# Recognizing a helical surface on an Abi-like protein

A surface that mixes greasy and polar side chains poses a problem of balance. A binder must cover the nonpolar parts closely, yet any polar group it buries gives up water and needs a new partner. The mostly helical site considered here, on an Abi-like protein from Xanthomonadaceae, posed that problem to a 64-residue minibinder.

Target sequence: MMLCEAMYPVLHMLEVVMRNSIHNAFSQHFGATDWYEQTWLNANHAAMVLDAKAKLSKRNKPHDPDRVVAELGFGFWCGMFHFAYENGRRTAWPALLGSVLPGVPKSWRTRAKVQRRVESARALRNRVFHHEPITFHQDLRERHRHLVEVLGWFSTEARQHIEQICRFNHVHDDNLSLRSPADA

Starting binder: MTKETIKKLNLTEKEKEVAIELLELFQKKGLKSPRSQSKLFLAIVVYAQTGDKEKAKKLIEKAR

In silico complex, binder last:
Amino acid sequence: MMLCEAMYPVLHMLEVVMRNSIHNAFSQHFGATDWYEQTWLNANHAAMVLDAKAKLSKRNKPHDPDRVVAELGFGFWCGMFHFAYENGRRTAWPALLGSVLPGVPKSWRTRAKVQRRVESARALRNRVFHHEPITFHQDLRERHRHLVEVLGWFSTEARQHIEQICRFNHVHDDNLSLRSPADA
Amino acid sequence: MTKETIKKLNLTEKEKEVAIELLELFQKKGLKSPRSQSKLFLAIVVYAQTGDKEKAKKLIEKAR
């Protein structure tokens, strides 16, 4: 139970810092805060942008970049590490790895390796939010450790704060057991 | 958590502005425990994800 509660702040902060890291780097690199309007987005990601705009329209909100970016979900941001966005003059990778992930060690600084860890975080998020506690109980401590590590790739400060919280919540304790977080 | 820490977090300018407001509210309550510090962090993230300042303020009001 305590370990499942420790996942929520890490997952929430990862989503925020990843979104902002990518948005800031892409805005600067492509010279536009609405970079997601470009035709180089693949069809799946372009559809997610249209869906975000449709949601804003239903709430009678304008489609300014800040609102569109805030409406785009975790899956969209994880998807920006797709190989479709690698190797070209007008593509993100590998050129933006250092600015998007200032805390990533050299040994992990490739689009493919970053994608692997980011997709693992997406899978964990889906399991945590779909309340699948028993099927991954024994490796949850390792998954939390990897998640905190990935968070630190995007933001050292966020990682440091999460590590303080983890110490007080006894996430590193060997006697934790996981149950459904039905109260979430 | 300090204003300096918030400025270094990868937040938008609007998110930093609200986070500082939440920090000031937290500090006025005199909360000092490590557990209450995690509530401030959660409130900041809830605002960043939802844009709902009142929901974030309620998390701080419930902290103790």

All structures were computed, so every binding effect drawn from them is a prediction and not a measurement. Each variant was made from, and compared with, the best design so far, called the reference.

## The face around target H12 and V16

For the variant combining L11->F and Q49->I, binding to the target probably improved. In the binder's loop, L11 had only grazed target V16 and N20, whereas F11 lay against M13 and V16. On helix 3, Q49 had hydrogen-bonded to target H12 and E15; I49 traded those bonds for nonpolar contact with both residues and V16. Better coverage of the greasy patch may have helped, although neither substitution could be credited alone. Both entered the reference.

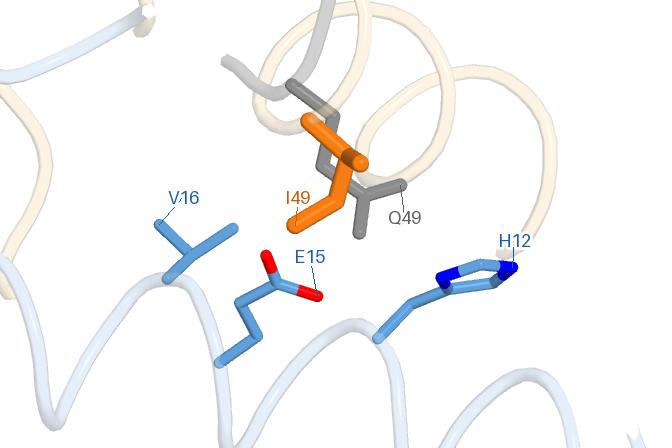
Q49->I beside target H12, E15 and V16, with the old side chain gray, the new one orange and target residues blue. The close-ups each come from a single predicted structure, whose polar contacts are dashed; the text goes by what most predictions agree on, which may be fewer bonds.

Under A48->R, predicted affinity fell steeply. Binder A48, on helix 3, had rested on target V16 while its backbone hydrogen-bonded to R19. The variant had no reliable modelled pose, plausibly because a long, positive side chain could not fit so close to the target and its own arginine.

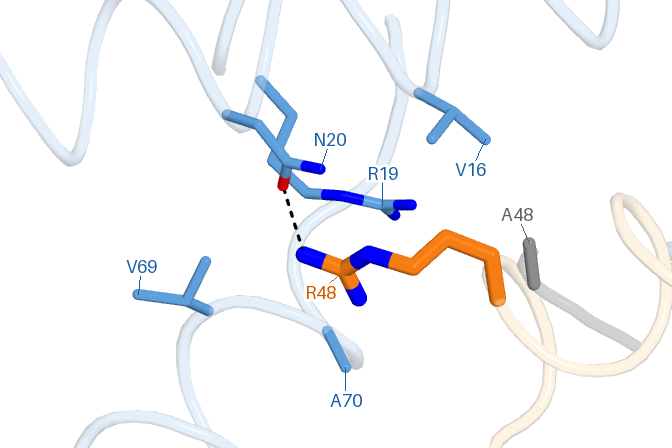
A48->R with target V16, R19, N20, V69 and A70.

Introducing F11->W brought a large decline in predicted binding. The phenyl ring had covered target M13 and V16, but with tryptophan the binder could not be placed with confidence. The larger indole probably exceeded the available room.

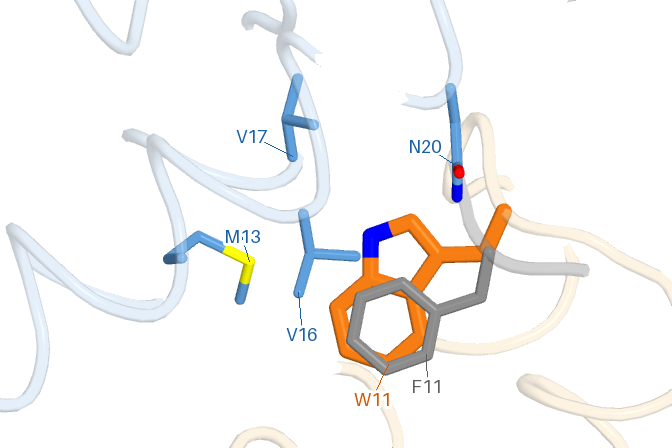
F11->W with target M13, V16, V17 and N20.

## The edge near target H172

Against the target, the R35->Y variant was predicted to perform on par with the reference, which was retained. At this helix 3 position, a salt bridge to target D173 gave way to glancing contact with N169 and H172, and binder P34 left H172. The ion pair seemed dispensable, as solvent-exposed ones often are.

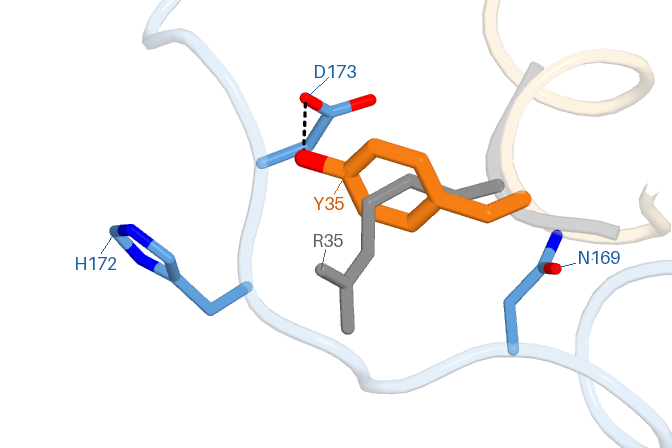
R35->Y with target N169, H172 and D173, the old binder overlaid on the new pose.

For the S33->I variant, binding probably deteriorated. Neither side chain at this loop position touched the target consistently, but binder P34 lost its contact with target H172, and binder S38 its hydrogen bond to N169. The effect may have been indirect, since serine can stabilize the start of a helix in a way isoleucine cannot.

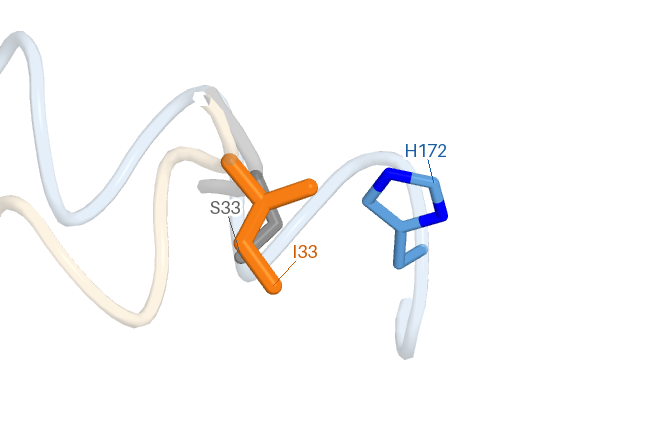
S33->I with target H172.

## The binder's N-terminal region

Under L9->R, computed affinity dropped sharply. L9, in the binder's loop, had lightly touched target M13, A158 and H161, and its replacement left no credible pose. Light as those contacts were, their largely nonpolar setting probably could not accommodate a charge.

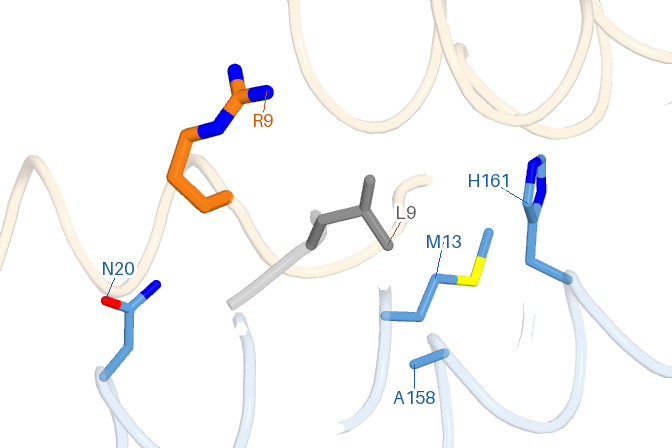
L9->R with target M13, N20, A158 and H161.

With M1->S came a decline in predicted binding. The binder's terminal methionine had leaned on target H161, whereas serine found no lasting partner. Binder P34 and F41 also lost contact with target H172 and P9, respectively. Serine was presumably too short and polar to cover the histidine ring.

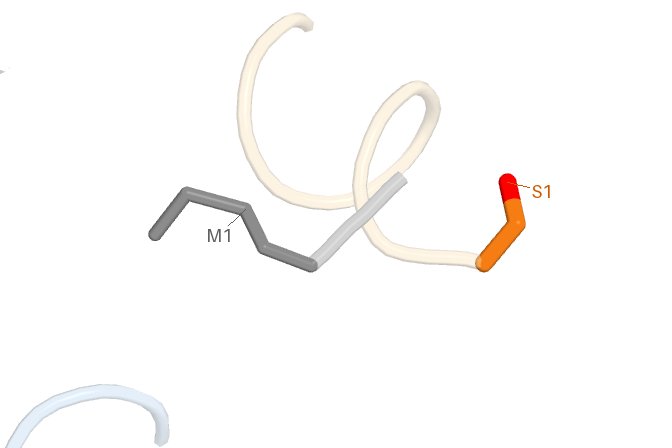
M1->S, with the old binder overlaid on the new pose and no target residue near enough to draw.

The N10->D variant was predicted to perform far worse than the reference. Binder N10, in the loop, had hydrogen-bonded to target S21 and, through its backbone, to N20. Aspartate gave no dependable pose. Although similar in shape, it lacks the amide's hydrogen-bond donor and carries a charge that may have been costly to bury.

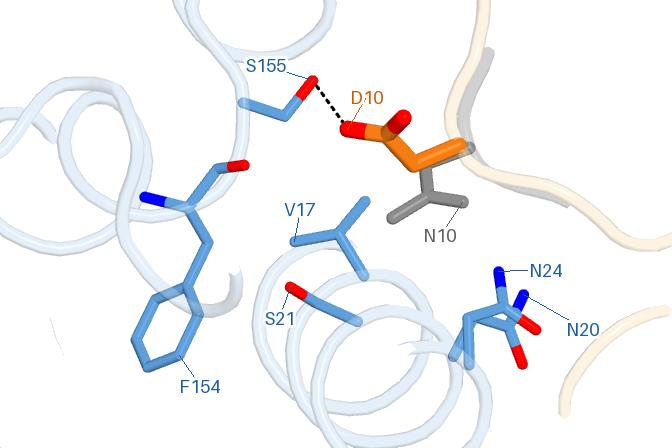
N10->D with target V17, N20, S21, N24, F154 and S155.

For the variant pairing N10->S with F11->M, binding probably deteriorated severely. The reference had used these positions to bond with target N20 and S21 and to cover M13 and V16; the variant had no convincing placement. A shorter polar group, a more flexible hydrophobe or both could have been responsible.

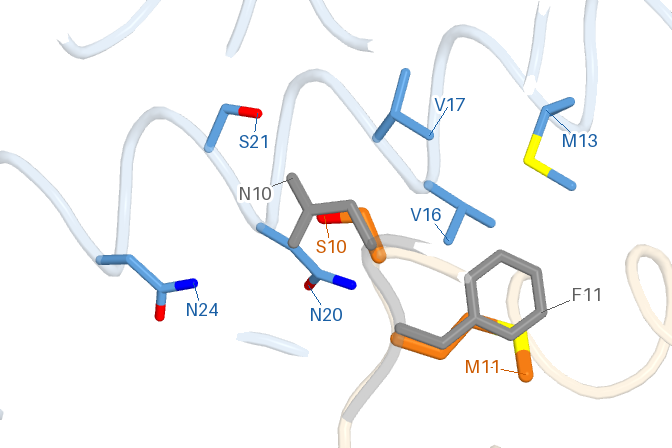
N10->S and F11->M with target M13, V16, V17, N20, S21 and N24.

## Helix 3 and its neighbors along target H12 to N20

Under V45->A, predicted affinity rose substantially. Alanine kept the contacts that valine had made with target H12 and M13, while binder L42 gained contact with target Y8 and H12. Binder S38 lost its hydrogen bond to N169. Removing two methyl groups apparently let helix 3 settle more snugly, and alanine's preference for helices may also have helped. This variant became the reference.

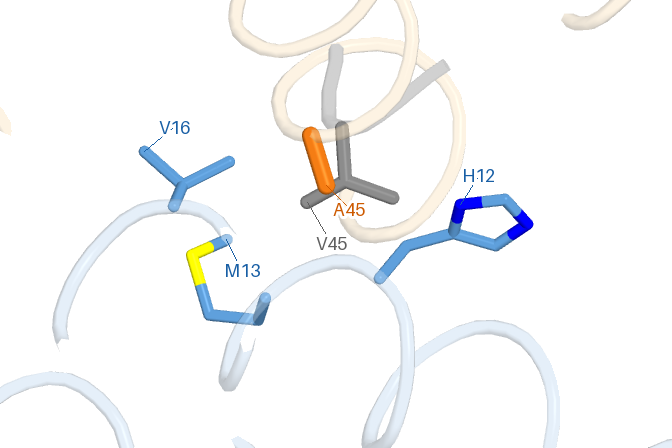
V45->A with target H12, M13 and V16.

Introducing E15->Q into the binder's helix 2 produced no clear shift in predicted binding. Glutamine preserved the hydrogen bond to target N20 but gave up the salt bridge to R19, suggesting that the charge contributed little overall. The reference kept glutamate.

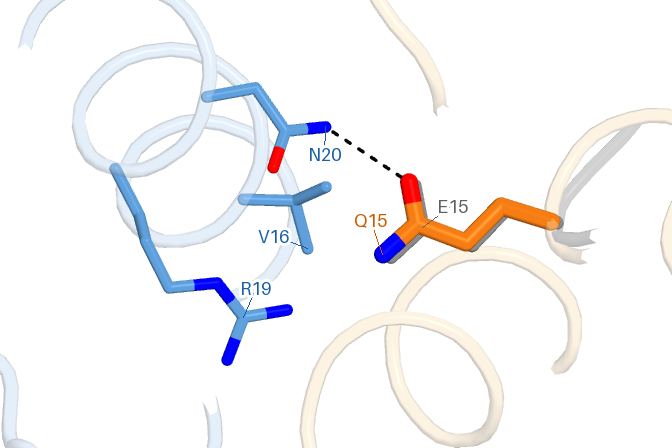
Binder E15->Q with target V16, R19 and N20.

Against the target, the V46->E variant was expected to perform worse than the reference. This helix 3 valine had made no persistent contact, and glutamate merely brushed target H12. The contacts did not explain the loss.

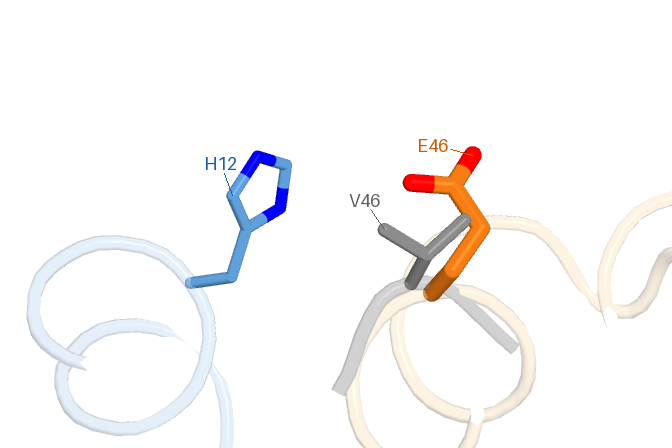
V46->E with target H12.

For the F11->L variant, binding probably improved. Restoring leucine exchanged the ring's packing against target M13 and V16 for faint contact with V16 and N20. Binder N10 regained contact with target V17, while binder P34 and F41 lost theirs with N169 and I165, respectively. The smaller residue may have let the loop seat better.

Leucine was carried forward. The result also hinted that Q49->I had driven the first variant's gain, although position 45 had changed in the meantime.

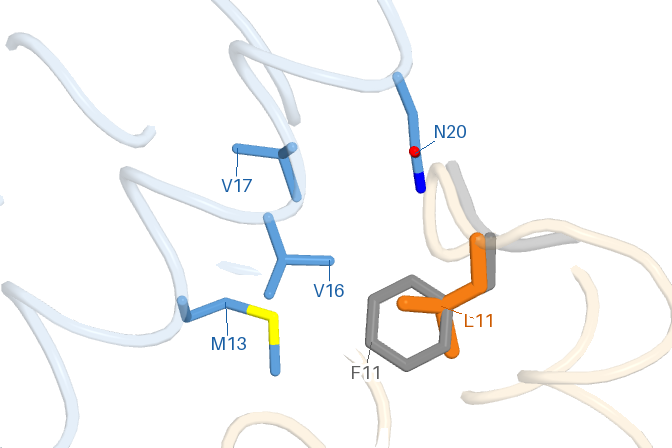
F11->L with target M13, V16, V17 and N20.

Under A48->V, modelled affinity moved far downward. Valine still touched target V16 and kept the backbone hydrogen bond to R19, but binder N10 lost contact with V17. That small difference hardly accounted for so large an effect. Taken with the arginine variant, it suggested that this position had room for little more than a methyl group.

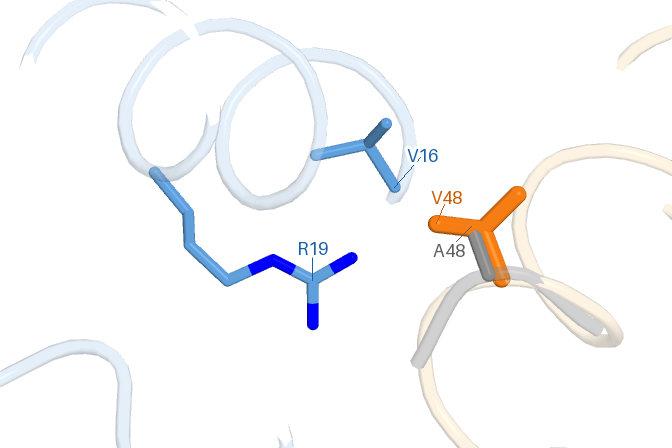
A48->V with target V16 and R19.

## The flank around target F154 to I165

Introducing M1->L left predicted binding essentially unchanged, and methionine stayed in the reference. Leucine also lay against target H161, although binder F41 lost contact with P9. Set beside the serine variant, this implied that a sizable nonpolar side chain mattered more than methionine itself.

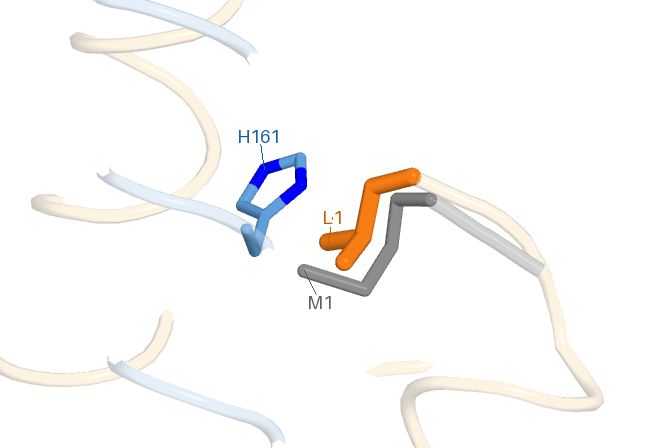
M1->L with target H161.

The variant carrying N10->H and Q37->R was predicted to perform worse than the reference. Histidine preserved asparagine's contacts with target V17, N20 and S21 and added a hydrogen bond to the backbone of F154. On helix 3, arginine lay against target I165 as glutamine had. The extra bond thus brought no net benefit, and the contacts did not reveal which substitution was costly.

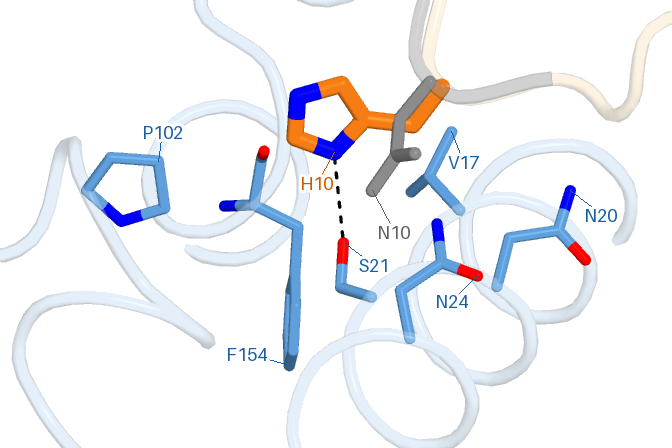
N10->H with target V17, N20, S21, N24, P102 and F154.

For the variant joining L9->F and A45->W, binding probably deteriorated greatly. Binder L9 had packed against target E157 and A158, and A45 against H12 and M13; with both enlarged, no trustworthy pose emerged. Crowding by tryptophan would agree with the earlier preference for alanine over valine, but the phenylalanine may have contributed too.

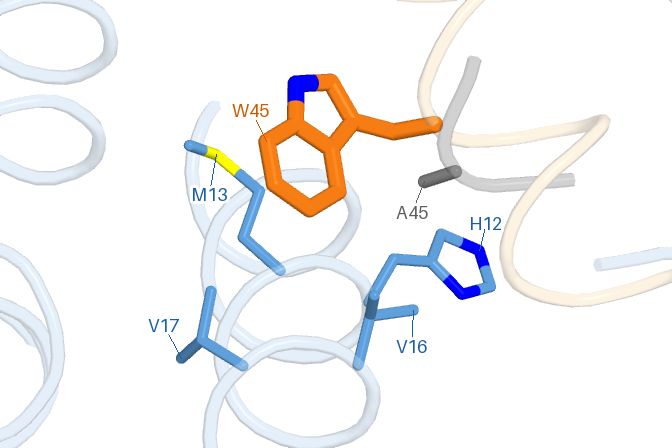
A45->W with target H12, M13, V16 and V17.

## What the site favored

The best design was the reference established by F11->L. It differed from the start only by V45->A and Q49->I, had a confidently modelled interface and was predicted to bind far better.

Final binder: MTKETIKKLNLTEKEKEVAIELLELFQKKGLKSPRSQSKLFLAIAVYAITGDKEKAKKLIEKAR

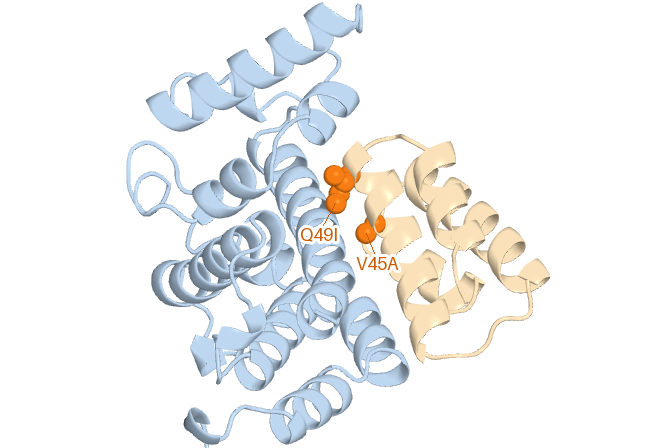
The final complex, with the target pale blue, the binder pale orange and side chains that differ from the start as orange spheres.

The predictions favored a closely fitted, largely nonpolar face on binder helix 3. F41, never varied, lay among target P9, M13, A158, H161 and I162, and L42 covered Y8, P9 and H12. Alanine was preferred at binder positions 45 and 48, while isoleucine at 49 spanned target H12, E15 and V16.

Elsewhere in the binder, the models favored leucine at 9 and 11, a neutral asparagine at 10 to pair with target N20 and S21, and methionine or leucine at 1 to cover target H161. The salt bridges tested at binder positions 15 and 35 appeared optional. The predictions argued against added bulk at binder positions 11, 45 and 48, arginine at 9, acidic residues at 10 and 46, serine at 1 and isoleucine at 33.